# Design review: a nanobody against a MoaD/ThiS family protein

The target is a MoaD/ThiS family protein from Enterobacterales.

Target sequence: MIEISLPESLKITSKIKTEAKSINEVLLEIRNIHPEAFKLIAIEKDESCKLKPFITLFINSTMSVDSNPALADGDHLTFEVAISGG

Starting nanobody, numbered sequentially along the chain: EVQLVESGGGVVQPGRSLRLSCAASGFTFSSYIMHWVRQAPGKGLEWIGNILPDGTTYYNPSLKSLVTISRDDSTNTLYLQMNSLRAEDTAIYYCARDESGEGSTFLDDFSWGKGTLVTVSS

Folding the sequences together gives this model.
Amino acid sequence: MIEISLPESLKITSKIKTEAKSINEVLLEIRNIHPEAFKLIAIEKDESCKLKPFITLFINSTMSVDSNPALADGDHLTFEVAISGG
Amino acid sequence: EVQLVESGGGVVQPGRSLRLSCAASGFTFSSYIMHWVRQAPGKGLEWIGNILPDGTTYYNPSLKSLVTISRDDSTNTLYLQMNSLRAEDTAIYYCARDESGEGSTFLDDFSWGKGTLVTVSS
């Protein structure tokens, strides 16, 4: 079971819990539950989903530098948008 | 050959400011998105932010108010300004050239510099 937090700007307070095993599966579930969040963080391409380049991903409060990290039961994923400087 | 050489690191007291430089050579600097990344002792890599060829910048949300990235294309130099430094800012700071063309926050396609150590200590 993985817990997902969506970008703060969307003000979605409910947490998503999922049995997903990969980032692609996570993104597909977000698309189904919160399509507005999906449009902010991801794109669909060739039957799969990819994170947009300016999205920051945190796993258990540690920033992931891998766009497709290994996921384990009990992980808490947080998606945020990189902030423009100007 | 792509070369990225960071400088400006050292020991600095908490609350002070520090500007790091990255000298670039071996490529058309003005055409590339450039990144700063850091690694604190015993921690993983943390993306700080980037700057696009047109000067637009993007930052890690947890660091936005603490840092400023700039570039000087006439001298092929990338800068990181850090303000109000704290002990948790102690890290090796790396500049990197984006190889993806998209400015991704994920480090799959970077050419990396050697790093410069910043130690924030009283």

Every structure here, and every gain, loss or tie in binding, is a computed estimate rather than a measurement.

## 1. Mutant p.Ser104Trp/p.Phe106Tyr

Both mutations fall in the binder's CDR3 loop, where Ser104 rests against target Pro53 and Phe106 sits among target Leu51, Ile55, Leu57, Val65, Asp66 and Ser67. Predicted binding deteriorates versus the starting design, which remains the baseline.

The mutant has no reliably modelled complex. An added hydroxyl may be unwelcome in the largely nonpolar site around Phe106, or tryptophan may fit poorly at 104, but the pair does not separate these possibilities.

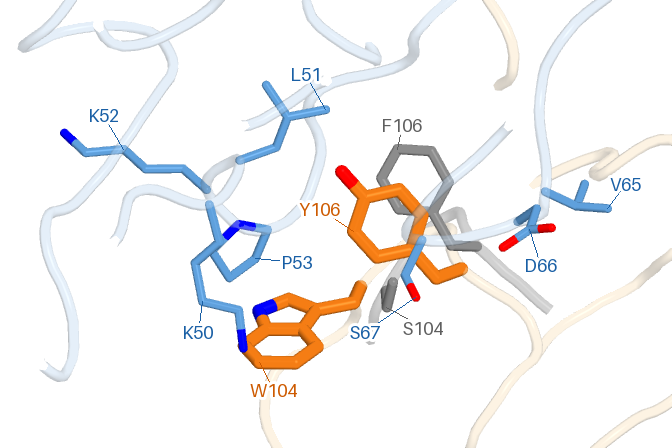
The p.Ser104Trp/p.Phe106Tyr sites near target Lys50 to Pro53 and Val65 to Ser67, with old side chains gray, new ones orange and target residues blue. Each close-up shows one of several predicted models, with close polar atoms joined by dashes; the discussion ignores those that don't recur across predictions.

## 2. Mutant p.Glu102Leu/p.Leu107Thr

In CDR3, Glu102 touches target Pro53, while Leu107 lies against target Val65 and shares a backbone hydrogen bond with it. Taken together, the mutations appear to favor binding in the prediction, and both enter the baseline.

Leu102 and Thr107 keep the same contacts, which leaves the gain unexplained. Leucine may suit the nonpolar proline ring better than glutamate does, and threonine may suit the backbone pairing, but neither can be credited alone.

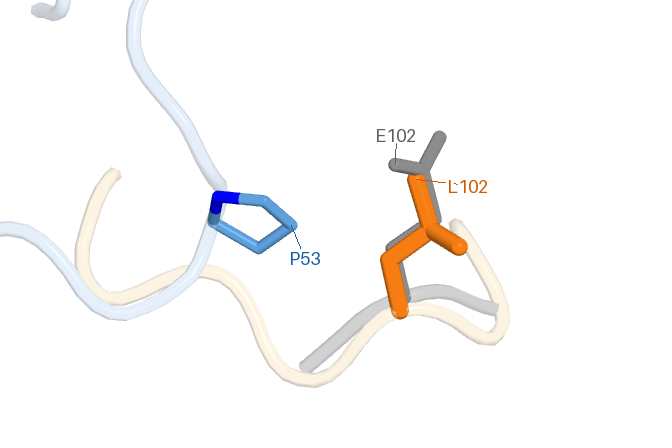
The p.Glu102Leu mutation beside target Pro53.

## 3. Mutant p.Gly103Leu

Gly103 in CDR3 only grazes target Pro53 and Phe54. With leucine in its place, modelled binding would probably be severely compromised, so the baseline keeps glycine.

No dependable arrangement of the two proteins emerges. Glycine takes little room and allows backbone angles that other residues resist, and the loop may need either property to lie against the target.

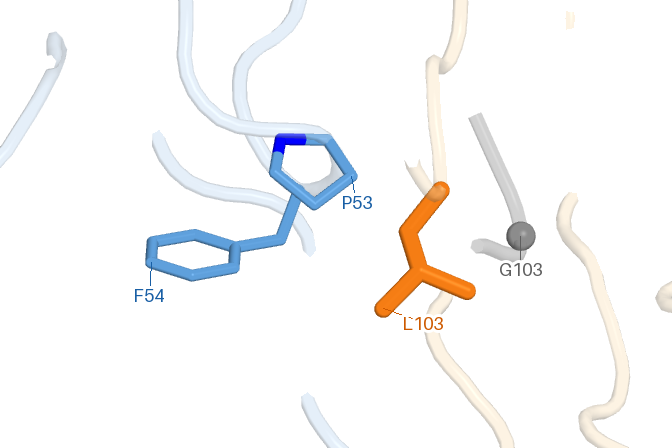
The p.Gly103Leu mutation with target Pro53 and Phe54.

## 4. Mutant p.Ser104Ile/p.Asp108Thr

Binder Ser104 contacts target Pro53. Further along CDR3, Asp108 hydrogen bonds to target Ser67 while sitting near the like charge of target Asp66. After the two mutations, computed binding deteriorates sharply, and neither is kept.

The complex is too uncertain to assign contacts. Any relief from removing the charge repulsion is apparently outweighed, perhaps because a beta-branched side chain at one position or both distorts the loop.

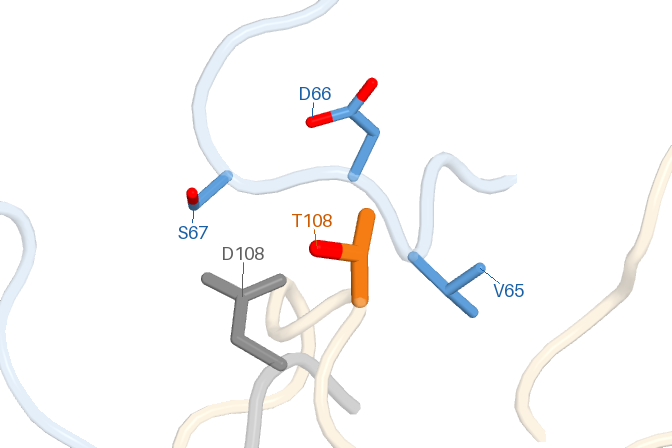
The p.Asp108Thr mutation alongside target Val65, Asp66 and Ser67.

## 5. Mutant p.Ser104Tyr

Here binder Ser104, whose one partner is target Pro53, changes alone. The binder with tyrosine is predicted to bind more avidly than the baseline, and it becomes the new baseline.

Tyr104 reaches target Lys52 as well as Pro53, and its flat ring plausibly covers nonpolar surface that serine cannot. The surroundings also shift: binder Leu52 in CDR2 now meets target Phe54. Meanwhile, binder Leu102 leaves target Pro53, binder Thr105 loses its backbone hydrogen bond to that proline, and binder Phe106 loses touch with target Ile55.

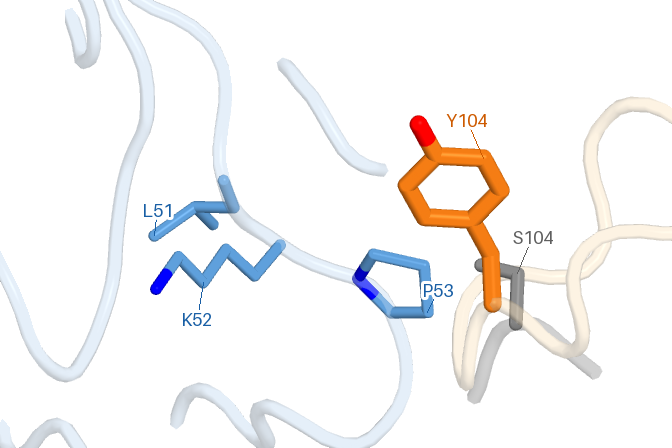
The p.Ser104Tyr mutation next to target Leu51, Lys52 and Pro53.

## 6. Mutant p.Thr107Ile

Binder Thr107 leans on target Val65, and their backbones are hydrogen bonded. The modelled complex bearing isoleucine is likely looser than the baseline's, so threonine stays.

Ile107 preserves both interactions, and binder Gly103 even gains a backbone hydrogen bond to target Phe54, so the contacts do not account for the loss. Both side chains are beta-branched, which suggests that threonine's smaller size or its hydroxyl matters more than branching alone.

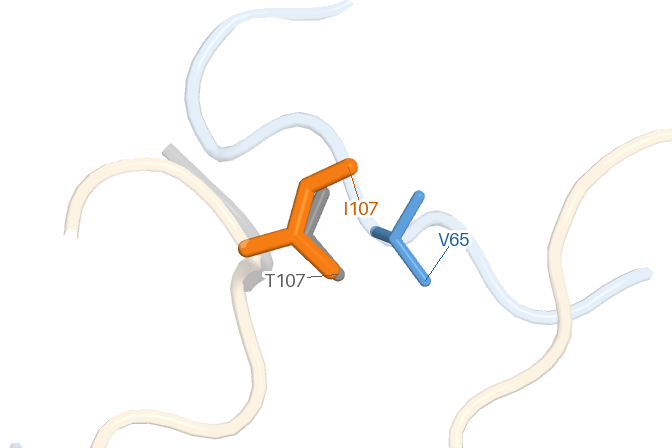
The p.Thr107Ile mutation beside target Val65.

## 7. Mutant p.Phe106Trp/p.Thr107Met

Binder Phe106 nestles among target Leu51, Leu57, Val65, Asp66 and Ser67, and its neighbor Thr107 pairs with target Val65. With both enlarged, predicted binding deteriorates greatly versus the baseline, which stands.

The binder cannot be placed with confidence. Tryptophan may overfill the phenylalanine site, methionine may disturb the adjacent backbone pairing, or both may contribute.

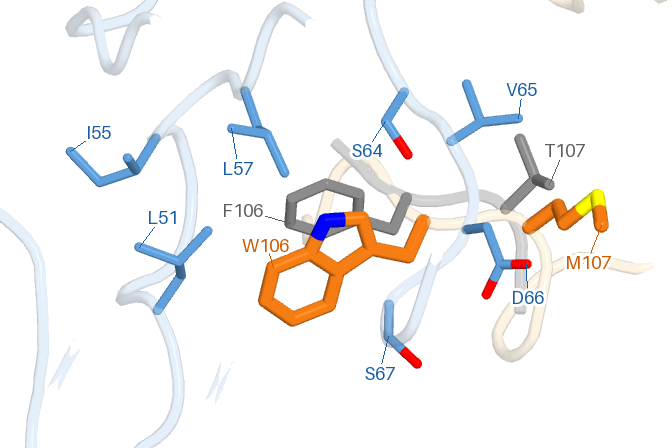
The p.Phe106Trp/p.Thr107Met pair among target Leu51, Ile55, Leu57 and Ser64 to Ser67.

## 8. Mutant p.Thr56Ile/p.Tyr58Leu

In the binder's CDR2, Thr56 just brushes target Ser84, while Tyr58 lies across target Phe54, Ala82 and Ser84. Taken as a pair, the mutations appear binding-neutral in the model and are not carried forward.

Ile56 finds no lasting partner, and Leu58 retains only target Ser84. Binder Leu52 loses target Phe54, while binder Thr105 regains its backbone hydrogen bond to target Pro53. That bond may offset the reduced packing, or these CDR2 side chains may simply contribute little.

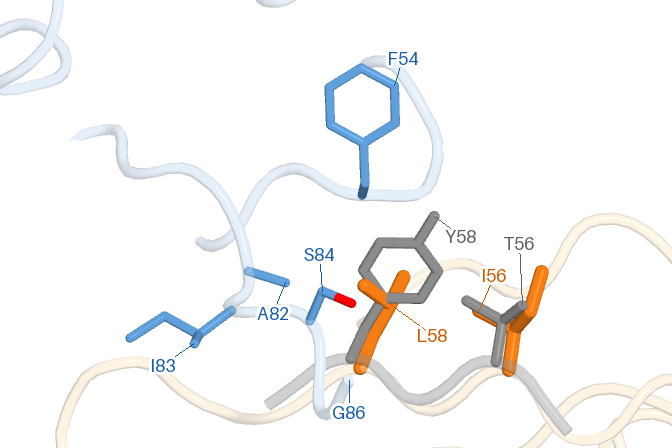
The p.Thr56Ile/p.Tyr58Leu pair with target Phe54, Ala82, Ile83, Ser84 and Gly86.

## 9. Mutant p.Tyr58Arg

Binder Tyr58, in contact with target Phe54, Ala82 and Ser84, gives way to a flexible, positively charged residue. Computed binding would probably be about the same, and the baseline retains tyrosine.

Arg58 touches target Ala82 and hydrogen bonds to target Ser84. Again, binder Leu52 parts from target Phe54 and binder Thr105 recovers its backbone bond to target Pro53. Two chemically different replacements give similar results, suggesting that the aromatic ring is dispensable here.

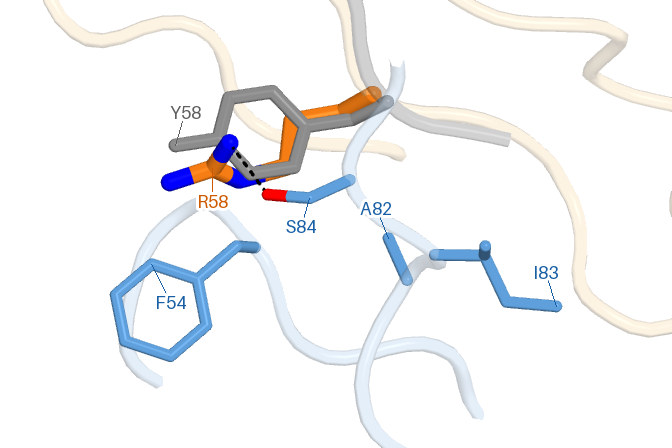
The p.Tyr58Arg mutation near target Phe54 and Ala82 to Ser84.

## 10. Mutant p.Tyr104Ser/p.Thr107Met

Binder Tyr104 covers target Lys52 and Pro53, and binder Thr107 pairs with target Val65. After the return to serine and the switch to methionine, predicted binding deteriorates steeply. The baseline is unchanged.

No trustworthy complex is obtained. Serine presumably gives up the gain seen in mutant 5. However, mutant 2 has a defined interface and differs from this one only by having threonine at 107, so methionine probably carries its own cost.

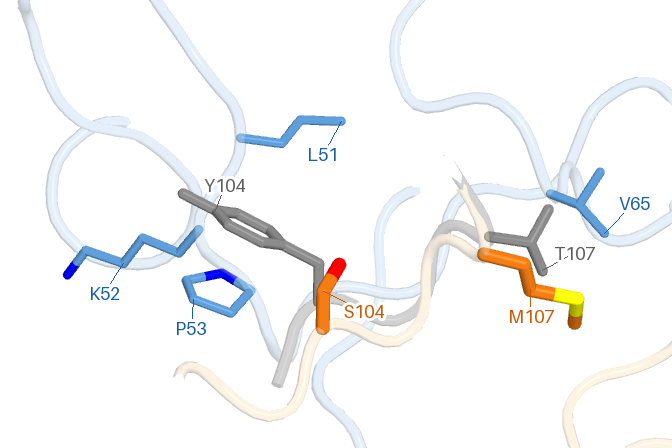
The p.Tyr104Ser/p.Thr107Met pair with target Leu51 to Pro53 and Val65.

## 11. Mutant p.Tyr104Trp

A larger aromatic replaces binder Tyr104, which rests on target Lys52 and Pro53. This binder is expected to bind far less avidly than the baseline and is set aside.

Trp104 keeps target Pro53 but loses Lys52, while binder Phe106 picks up target Ser64. Aromatic character alone seems insufficient: the broader indole may be unable to lie along the lysine as tyrosine does.

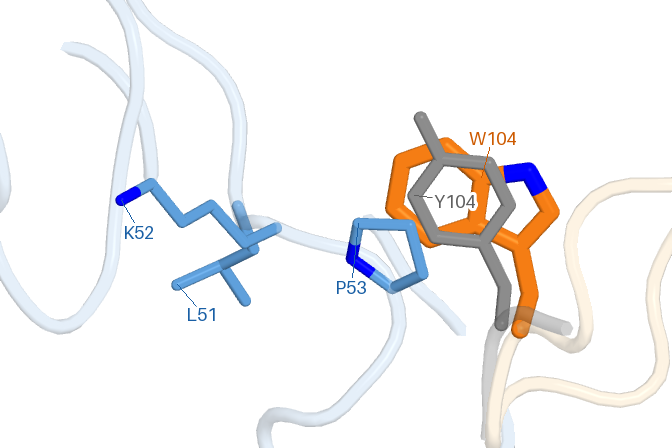
The p.Tyr104Trp mutation beside target Leu51, Lys52 and Pro53.

## 12. Mutant p.Asp108Glu

Binder Asp108 hydrogen bonds to target Ser67, close to the negative charge of target Asp66. The predicted complex bearing glutamate is likely tighter than the baseline's, and this mutant takes over as baseline.

Glu108 keeps a hydrogen bond to target Ser67 and adds one to that residue's backbone. Target Asp66 is still nearby, so the gain probably comes from the reach of the extra methylene group rather than from escaping repulsion.

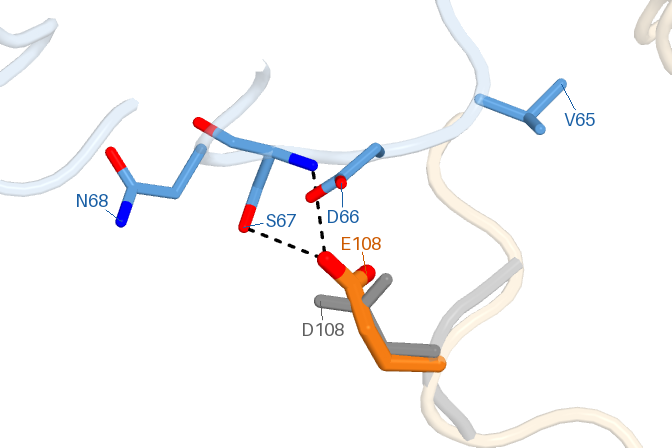
The p.Asp108Glu mutation alongside target Val65 to Asn68.

## 13. Mutant p.Thr105Ile

In CDR3, Thr105 fits against target Phe54, Ile55 and Thr56 and hydrogen bonds to the backbone of Ile55. With isoleucine, modelled binding falls far below that of the baseline, which keeps threonine.

The new contacts cannot be read reliably. Isoleucine preserves the branching but puts an ethyl group where the hydroxyl was, which probably removes the hydrogen bond and crowds a snug site.

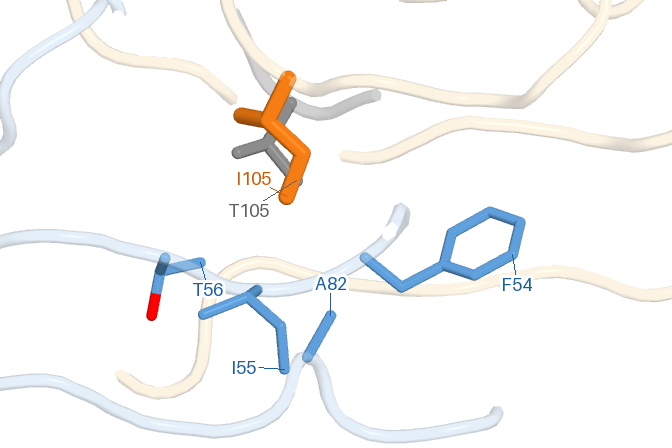
The p.Thr105Ile mutation with target Phe54, Ile55, Thr56 and Ala82.

## 14. Mutant p.Thr56Leu/p.Glu108Trp

Binder Thr56 makes glancing contact with target Ser84 and Gly86, while binder Glu108 hydrogen bonds to target Ser67 near Asp66. Together, the mutations appear to strongly disfavor binding in the prediction, and both are dropped.

The model settles on no convincing complex. Position 108 is the likelier cause, since tryptophan cannot reproduce a carboxylate's hydrogen bonding and binder position 56 accepts isoleucine in mutant 8. Neither mutation is tested alone, however.

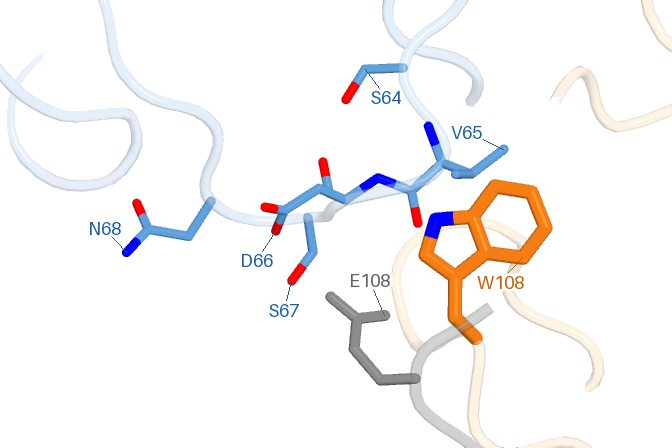
The p.Glu108Trp mutation laid onto the baseline's pose, with target Ser64 to Asn68.

## 15. Mutant p.Leu52Phe/p.Thr105Pro

Binder Leu52 touches target Phe54, and binder Thr105 spans target Phe54 to Thr56, hydrogen bonding to the Ile55 backbone. Computed binding after these mutations deteriorates by a wide margin, leaving the baseline in place.

Phe52 still meets target Phe54, but Pro105 retains only target Thr56. Proline has neither a hydroxyl nor a backbone NH to donate a hydrogen bond. The lost contacts point toward position 105, although a cost from Phe52 cannot be excluded.

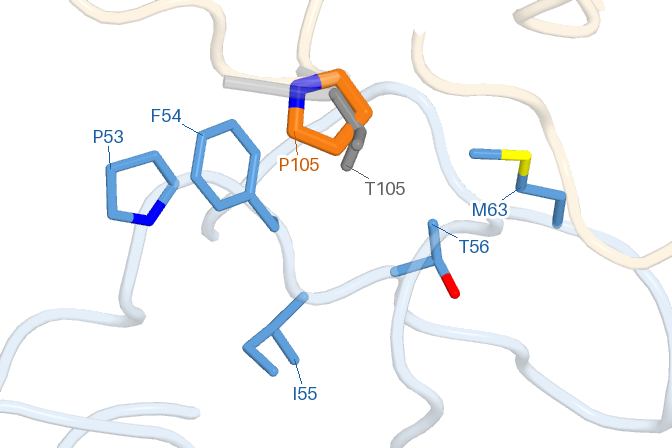
The p.Thr105Pro mutation near target Pro53 to Thr56 and Met63.

## 16. Mutant p.Tyr104Leu

In the current baseline, binder Tyr104 contacts target Lys50 as well as Lys52 and Pro53. The binder with leucine is predicted to bind much less avidly, so tyrosine is retained.

Leu104 touches only target Pro53. It seems too short to reach the lysines, and its hydrophobicity apparently does not make up for their loss.

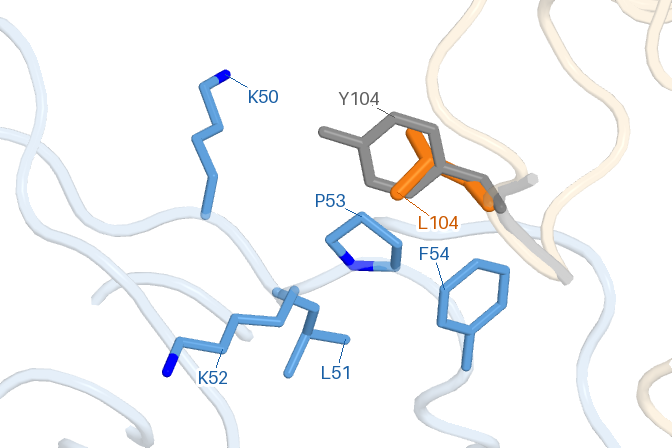
The p.Tyr104Leu mutation beside target Lys50 to Phe54.

## The resulting design and what the target wants

The best design in the series is mutant 12, which carries p.Glu102Leu/p.Ser104Tyr/p.Leu107Thr/p.Asp108Glu relative to the start. It is predicted to bind far better than the starting nanobody, and its interface is modelled with confidence.

Final sequence: EVQLVESGGGVVQPGRSLRLSCAASGFTFSSYIMHWVRQAPGKGLEWIGNILPDGTTYYNPSLKSLVTISRDDSTNTLYLQMNSLRAEDTAIYYCARDESGLGYTFTEDFSWGKGTLVTVSS

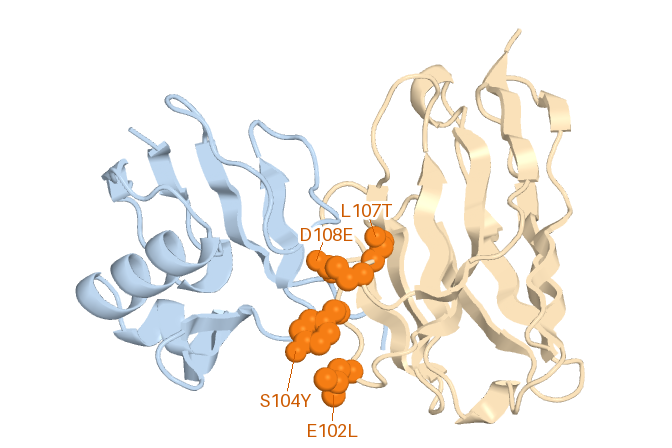
The whole final complex, with the target pale blue, the binder pale orange and the side chains that differ from the start as orange spheres.

The predictions favor a closely fitted CDR3. They prefer glycine at 103, tyrosine at 104 to span target Lys50, Lys52 and Pro53, and threonine at 105 to hydrogen bond to the backbone of target Ile55. Phenylalanine at 106 occupies the site lined by target Leu51, Leu57 and Val65 and is worth keeping, though its replacements appear only in double mutants. Small, polar threonine is favored at 107 beside target Val65, and glutamate at 108 for its bonds to target Ser67, despite the neighboring negative charge. The separate value of binder Leu102 is unresolved.

In CDR2, Thr57 and Tyr59 pair through their backbones with target Gly85 and Ile83, while the side chains at 56 and 58 show some tolerance but no predicted gain. Framework residues, including Leu45, Trp47 and Pro61, cover target Val65, Met63, Ala82 and Ile83, and their preferences are untested.

Above all, the predictions argue against adding bulk or hydrophobicity indiscriminately from binder position 103 to 108. Leucine at 103, tryptophan or leucine at 104, and isoleucine at 105 or 107 each weaken modelled binding on their own. Extra size is favored where it reaches a new partner while keeping the side chain's existing ones.